# Tuning a nanobody against a Deinococcus thioesterase domain

The target is a thioesterase domain-containing protein from Deinococcus, and the binder is a 126-residue nanobody.

Target sequence: MSQSAAVTPAASRLPALNWEDASRSVIQLRYGDLDAMGHVNNARYAEFLEVGRMALSREVGGGADDRSVLARLEINYVRDIRQGQEVAVDTLIERVGRTSWTSVALIRADGVPCAFARSVQVRVDEQGAPRALPEDFAARVAHRSVR

Starting nanobody: EVQLVESGGGLVQAGDSLRLSCTASGRISSNAYMAWFRQAPGKEREFVSVISWKKGKTDYADSVRGRFSISADSAKNTVYLQMNSLKPEDTAVYYCAVINFYSDGDERSVSIDVHWGQGTQVTVSS

Predicted complex (target, then binder):
């Protein structure tokens, strides 16, 4: 039965999150993203995730689009992405710290989960030193927060 | 669990004013924020204004700054949005939100928990 063939060990590495409120970015695949077999190189997944983080930051404003650095990135690879598939990144805010925030993201190809990521970004000044987030940062991103 | 009921929406003409209210049923944490968001047809929900419940500090989206004003009446468990100089582009469903923060053992960061109202329609005709 096709349903029983859906035993998916890789899917067990995806947290059960509600992505309904996620910021969605569509990724235009480029020839340079593909290996000789027409599959997306795993190194490119980080670039797709960055598109999602930047889009969310620009959307919410109010300090979310200030200078920041990526302090940590975890990627769980679940499924290959192939040439010709429609790729999208969903991004949500998971946690907010004093100078940092944590995002989660899901990359899908043709609607099918392909990778899950967790990222930590830190707000910094012109010299690269951490800066406190505005007091209302969490409120501004609330509509894109994990439920 | 807090419930939120928005009221005060309606049909008005460009240039008019309108006042939205949002009343919470239940205790609002002193560290909570109350906020207004809006969603126009075919668009994503967007931030409008926020007020810190206890401190009363306010902030606004650039598109409404100077025209909209948020305030709170803690005795009535109510937040208001005064909308002046309304424009057709302000047409949207307006949602009230209570934004709470929870520590889950990491004292340096918090999780966000949002409770939404059901929304009230504001329509601004030219």
């Amino acid at each position: 039965m096709s349903q029983s063939a859906a035993v998916t060990p890789a899917a067990s590495r995806l947290p059960a999150l509600n992505w309904e409120d996620a910021s969605r970015s569509v990724i235009q695949l480029r020839y340079g993203d593909l290996d000789a077999m027409g599959h997306v190189n795993n190194a490119r997944y980080a670039e797709f995730l960055e598109v999602g983080r930047m889009a969310l930051s620009r959307e919410v404003g109010g300090g979310a689009d200030d200078r920041s650095v990526l302090a940590r990135l975890e990627i769980n690879y679940v499924r290959d992405i192939r040439q010709g598939q429609e790729v999208a990144v969903d991004t949500l805010i998971e946690r907010v710290g004093r100078t940092s925030w944590t995002s989660v993201a899901l990359i899908r190809a043709d609607g099918v989960p392909c990778a899950f990521a967790r990222s930590v970004q830190v707000r910094v000044d012109e010299q690269g030193a951490p800066r406190a987030l505005p007091e209302d940062f969490a409120a501004r991103v609330a509509h894109r927060s994990v439920r | 669990e807090v419930q939120l009921v928005e009221s005060g929406g309606g049909l008005v003409q460009a240039g008019d004013s309108l006042r939205l209210s949002c009343t919470a049923s239940g205790r609002i944490s002193s560290n909570a924020y109350m906020a207004w968001f809006r969603q126009a047809p075919g668009k994503e929900r967007e931030f409008v204004s926020v007020i810190s419940w206890k401190k009363g500090k306010t902030d606004y989206a650039d598109s409404v700054r100077g025209r909209f004003s948020i305030s709170a009446d803690s005795a009535k468990n109510t937040v208001y949005l005064q909308m002046n100089s309304l424009k057709p582009e302000d047409t949207a469903v307006y949602y009230c939100a209570v934004i709470n923060f929870y520590s889950d053992g990491d004292e340096r960061s918090v999780s966000i928990d949002v409770h939404w109202g059901q929304g009230t329609q504001v329509t601004v005709s030219s």

The site has two neighboring parts: a strand running through the target's E94, R95 and V96, and a short helix with flanking loops from E135 to R147. Numbering is sequential along each chain and follows no antibody scheme.

All structures and binding changes here are computed, with nothing measured in the lab. Each step mutates the nanobody and is compared with the baseline, the best design so far.

## Step 1: K55D

The binder's K55, in CDR2, only grazes the target's E135. With K55D installed, the nanobody is predicted to be a better binder. D55 now sits near E135, a pairing of like charges, so the contacts don't explain the gain. K55D joins the baseline.

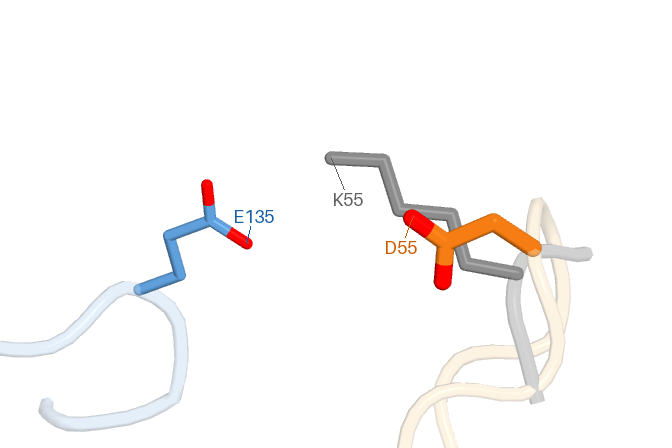
K55D beside the target's E135, with the old side chain in gray, the new one in orange and target residues in blue. Each close-up shows one of several predicted models, with close polar atoms joined by dashes; the discussion ignores those that don't recur across predictions.

## Step 2: D55R+S103Y

The binder's D55 lies near the target's E135, while S103 in CDR3 has no consistent partner. D55R+S103Y is a large predicted loss for binding, and the complex has no reliable placement. Arginine looks like a natural match for E135, but either mutation could be responsible. The baseline stays.

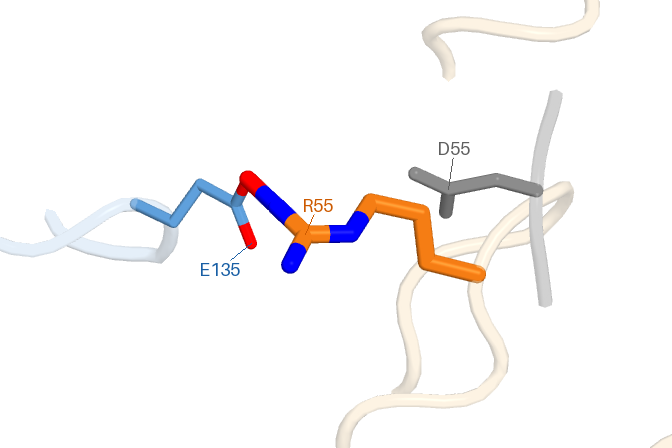
D55R with the target's E135.

## Step 3: V110Y

The binder's V110, in CDR3, forms a backbone-to-backbone hydrogen bond with the target's V96. The predicted outcome for V110Y is a loss of affinity. No trustworthy binding arrangement emerges, and the mutation is dropped. Tyrosine has the same backbone groups, so the old contact doesn't explain the loss.

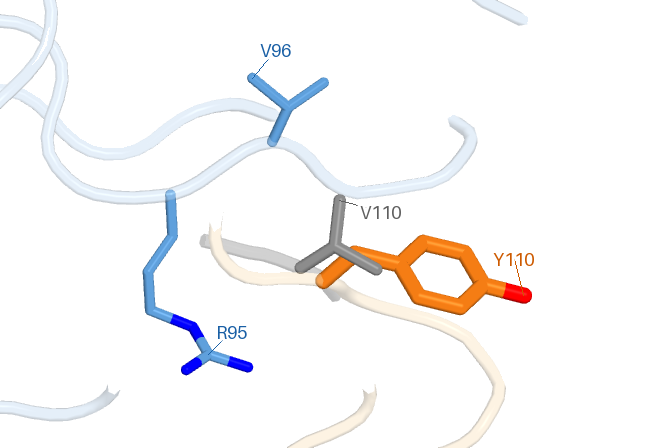
V110Y with the target's R95 and V96.

## Step 4: I99Y

The binder's I99, in CDR3, rests against the target's A139 and A142. Against the baseline, I99Y likely loses on binding by a wide margin. Its docking is uncertain, and it is discarded. Small alanines let a partner come close, plausibly leaving too little room for a tyrosine ring.

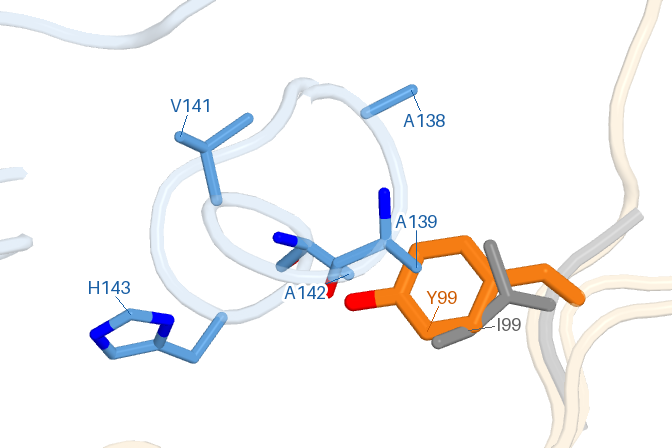
I99Y laid onto the earlier design's pose, with the target's A138, A139, V141, A142 and H143.

## Step 5: Y33M

The binder's Y33, in CDR1, hydrogen-bonds to the backbone of the target's E135 and leans on D136 and A139. With Y33M installed, the model expects a roughly equivalent binder. Methionine only brushes those residues, but the binder's F37 gains contact with the target's A142, and V50 with A139. That extra packing may offset the missing ring and hydrogen bond. The baseline keeps Y33.

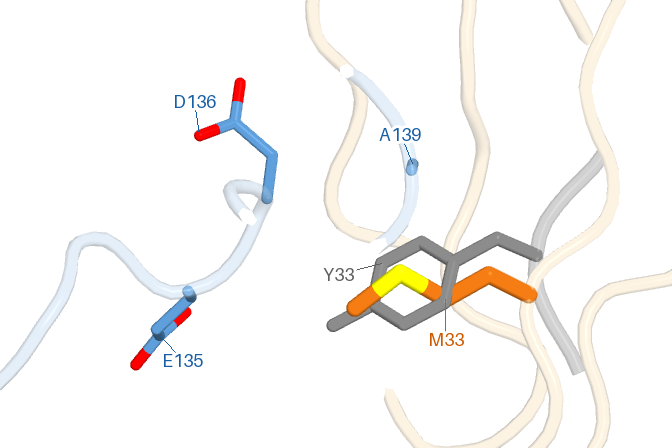
Y33M with the target's E135, D136 and A139.

## Step 6: S109E

The binder's S109, in CDR3, hydrogen-bonds to the target's R95 through both backbone and side chain. S109E is a large computed loss for binding, with no dependable pose, and is set aside. Glutamate could in principle pair with arginine, but it may be too long to preserve serine's close-range bonding.

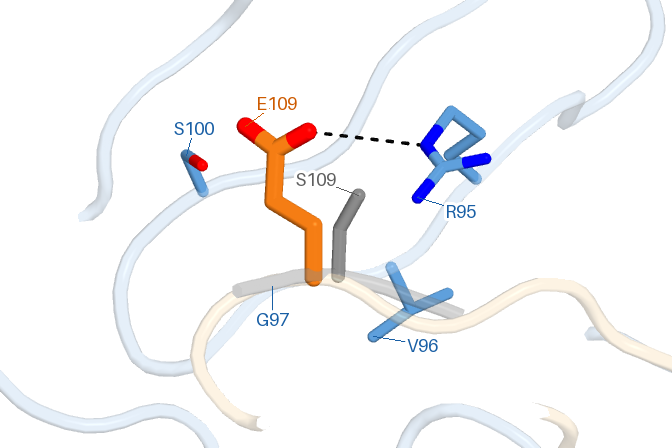
S109E with the target's R95, V96, G97 and S100.

## Step 7: Y33D+K57Y

The binder's Y33 covers the target's D136 and A139 and bonds to E135, while K57 in CDR2 forms a salt bridge with E135. The prediction for Y33D+K57Y is a steep loss of affinity. The variant finds no convincing placement and is dropped. Adding an acid and removing a lysine beside an acidic patch could both hurt, though their effects can't be separated.

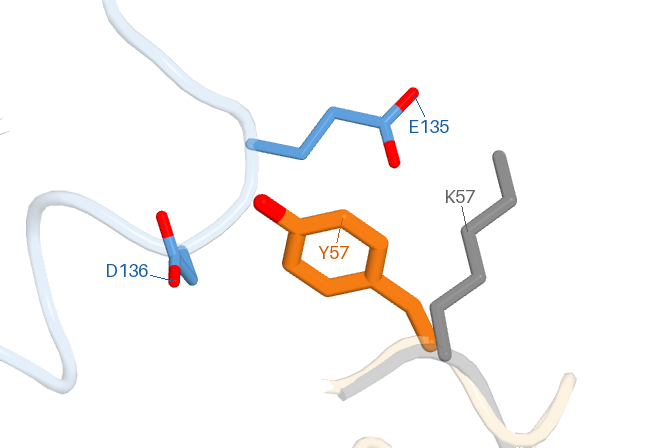
K57Y laid onto the earlier design's pose, with the target's E135 and D136.

## Step 8: D59L+F101M

The binder's D59, in CDR2, makes a salt bridge with the target's R140 while lying near the like-charged D136. F101, in CDR3, touches the target's A138. Against the baseline, D59L+F101M likely loses heavily on binding. The complex can't be placed with confidence, so neither mutation is kept. Leucine cannot form the salt bridge and methionine lacks the flat ring, and either could matter.

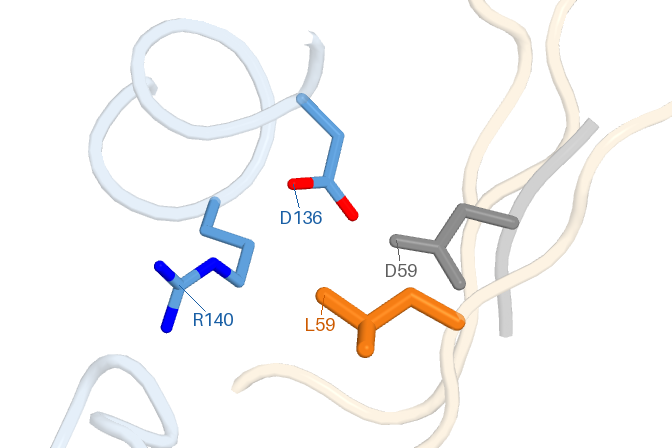
D59L with the target's D136 and R140.

## Step 9: S109D+S111W

The binder's S109 and S111 both hydrogen-bond to the target's R95. With S109D+S111W installed, the nanobody is predicted to be a far weaker binder. Its position is unresolved, and the baseline stays. This echoes the trouble with an acid at 109 in step 6, but tryptophan's bulk is also a possible cause.

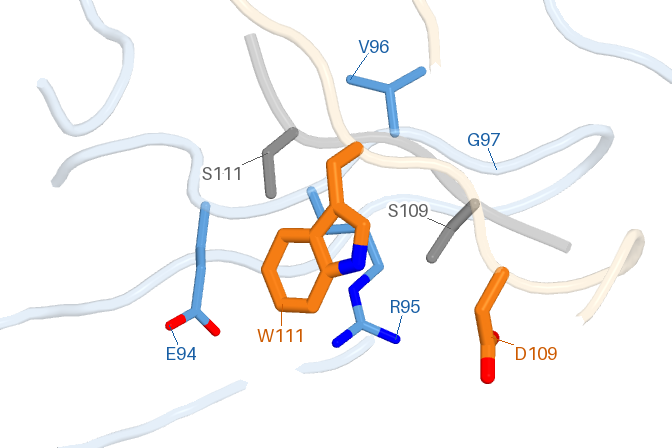
S109D+S111W with the target's E94, R95, V96 and G97.

## Step 10: A32G

The binder's A32, in CDR1, has no lasting contact with the target. A32G is a large predicted gain for binding. Glycine makes no steady contact either, but the interface shifts elsewhere. The framework's F37 reaches the target's A142, and its R45 settles against H143, near the like-charged R147. The binder's I112 leaves the target's S145.

Removing a methyl group, or freeing the backbone, may let the nanobody seat itself better. A32G joins K55D in the baseline.

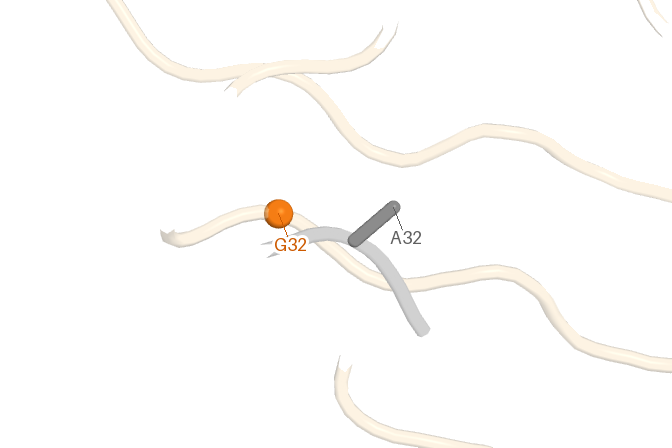
A32G, with no target residue close enough to be drawn.

## Step 11: R108N+V110Y

The binder's R108, in CDR3, skims the target's G97 and R98, and V110 pairs with the backbone of V96. The computed outcome for R108N+V110Y is essentially no change in affinity. N108 remains peripheral and Y110 keeps the backbone bond, though the binder's S109 loses some packing against the target's R95. Neither side chain seems central here, and the pair is not adopted.

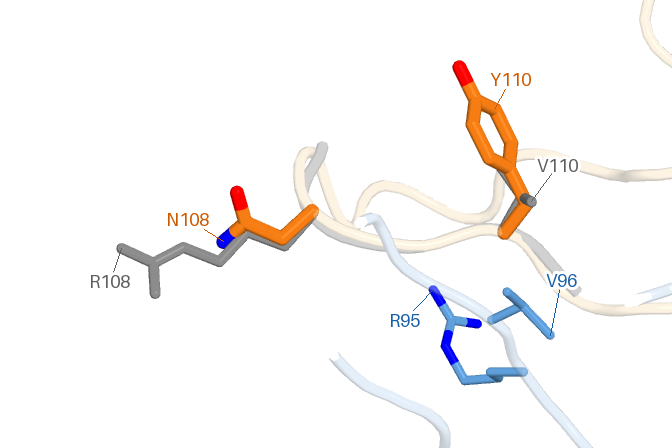
R108N+V110Y with the target's R95 and V96.

## Step 12: V114P

The binder's V114, in CDR3, sits against the target's A142. Against the baseline, V114P likely loses on binding. Proline only skims A142, S145 and V146. The binder's I112 regains the target's S145, but packing is lost between F37 and A142, I99 and A138, and S109 and R95. Proline's constrained backbone may shift the loop and loosen the fit, so V114 stays.

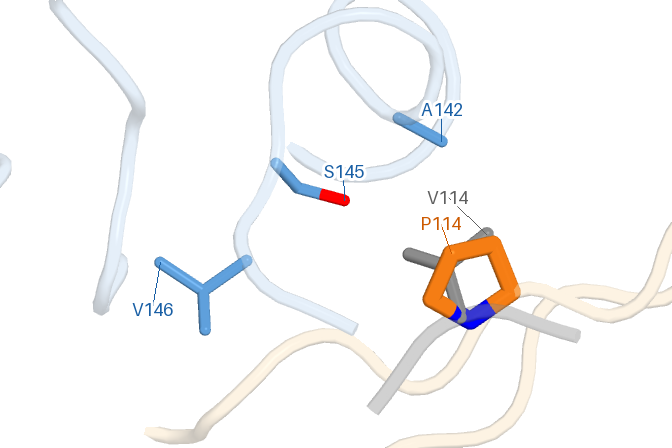
V114P with the target's A142, S145 and V146.

## Step 13: V110Y

The binder's V110 still bonds to the backbone of the target's V96, now in a design carrying G32. With V110Y installed, the model expects an equivalent binder. The backbone bond survives, and the baseline is unchanged. The same mutation was a predicted loss in step 3, which suggests that A32G makes the interface more forgiving.

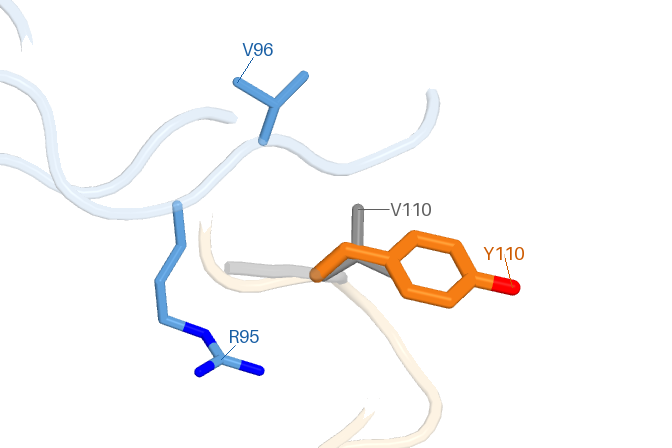
V110Y alongside the target's R95 and V96.

## Step 14: Y33F+V114P

The binder's Y33 bonds to the backbone of the target's E135 and covers D136 and A139, while V114 meets A142. Y33F+V114P is a modelled loss for binding. F33 keeps the ring contacts without the hydrogen bond, and P114 makes only glancing contact with A142 and S145.

The binder's I112 again picks up the target's S145, while F37 leaves A142, V50 leaves A139, and R45 moves away from R147. The resemblance to step 12 points to proline as the likely cause. Neither mutation is carried forward.

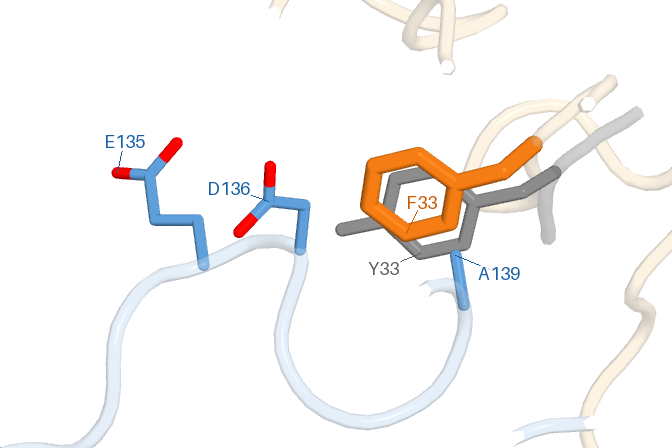
Y33F with the target's E135, D136 and A139.

## Step 15: I99V

The binder's I99 now spans the target's A138, A139 and A142. The predicted outcome for I99V is a large loss of affinity, with no credible pose, so I99 stays. Valine is just one carbon smaller. Together with the tyrosine in step 4, this suggests a snug space that isoleucine fills well.

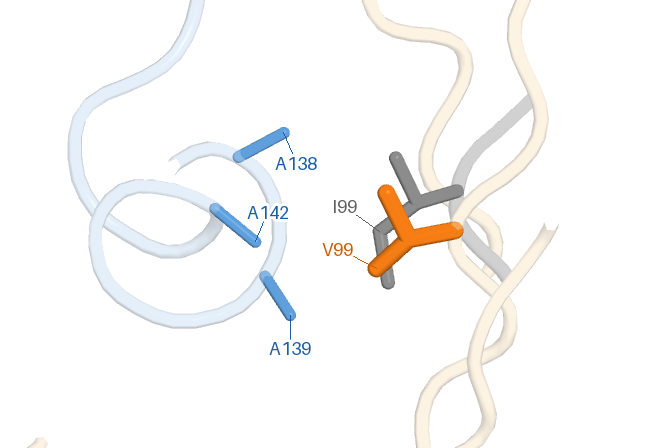
I99V with the target's A138, A139 and A142.

## Step 16: I112V

The binder's I112, in CDR3, shares a backbone hydrogen bond with the target's E94 and nestles among E94, R95, V96 and A138. Against the baseline, I112V likely loses badly on binding. The model can't place it reliably, and it is dropped. Isoleucine's extra reach may be needed to bridge the strand and the helix.

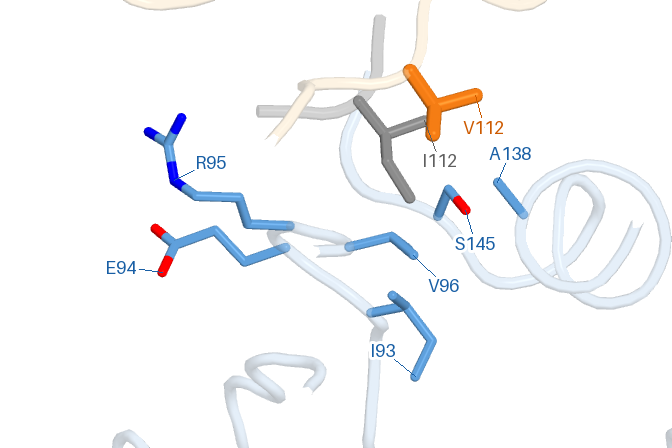
I112V with the target's I93, E94, R95, V96, A138 and S145.

## Step 17: Y33F+S111L

The binder's Y33 lies over the target's D136 and A139 and bonds to E135, while S111 hydrogen-bonds to R95. With Y33F+S111L installed, the nanobody is predicted to be a better binder. F33 keeps the ring contacts, L111 lies along the target's E94 and R95, and the binder's F101 gains contact with V96.

Both mutations give up hydrogen bonds, but leucine can cover the nonpolar stems of those charged residues, which may more than compensate. Neither is tested alone, so they share the credit and join the baseline together.

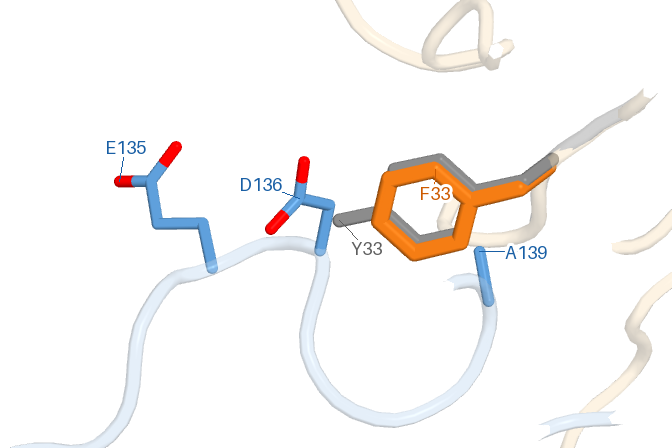
Y33F beside the target's E135, D136 and A139.

## The best design

The best design carries A32G+Y33F+K55D+S111L. It has a confidently modelled interface and is predicted to bind far better than the starting nanobody.

Final nanobody: EVQLVESGGGLVQAGDSLRLSCTASGRISSNGFMAWFRQAPGKEREFVSVISWKDGKTDYADSVRGRFSISADSAKNTVYLQMNSLKPEDTAVYYCAVINFYSDGDERSVLIDVHWGQGTQVTVSS

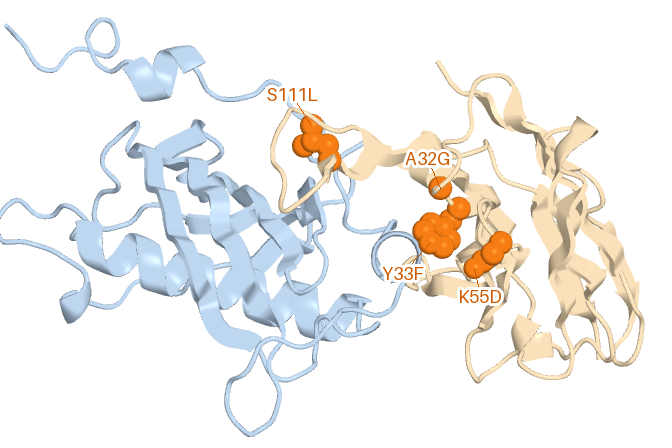
The final complex, with the target in pale blue, the binder in pale orange and side chains that differ from the start as orange spheres.

## What this target wants

The predictions favor closely fitted nonpolar side chains over the target's A138, A139 and A142. The clearest preferences are isoleucine at binder positions 99 and 112, where even valine fares much worse. F33, F37, V50, F101 and V114 extend that surface, while the framework's R45 and W116 meet the target's H143.

Along the target's strand, they favor backbone pairing from binder positions 110 and 112, serine at 109, and leucine at 111 in combination with F33. Acidic binder residues supply salt bridges in the final model: D104 and D106 to the target's R95, D59 to R140, and E44 to R144. Glycine at 32 and aspartate at 55 are also favored, although neither makes an obviously attractive contact.

The predictions argue against resizing I99 or I112, proline at 114, and acids at 109, with the clearest evidence for glutamate. Mutations that remove the salt bridges at 57 or 59 deserve caution, though each was tried only in a pair. An opposite charge nearby is not enough to justify a mutation here, where close fit appears to matter more.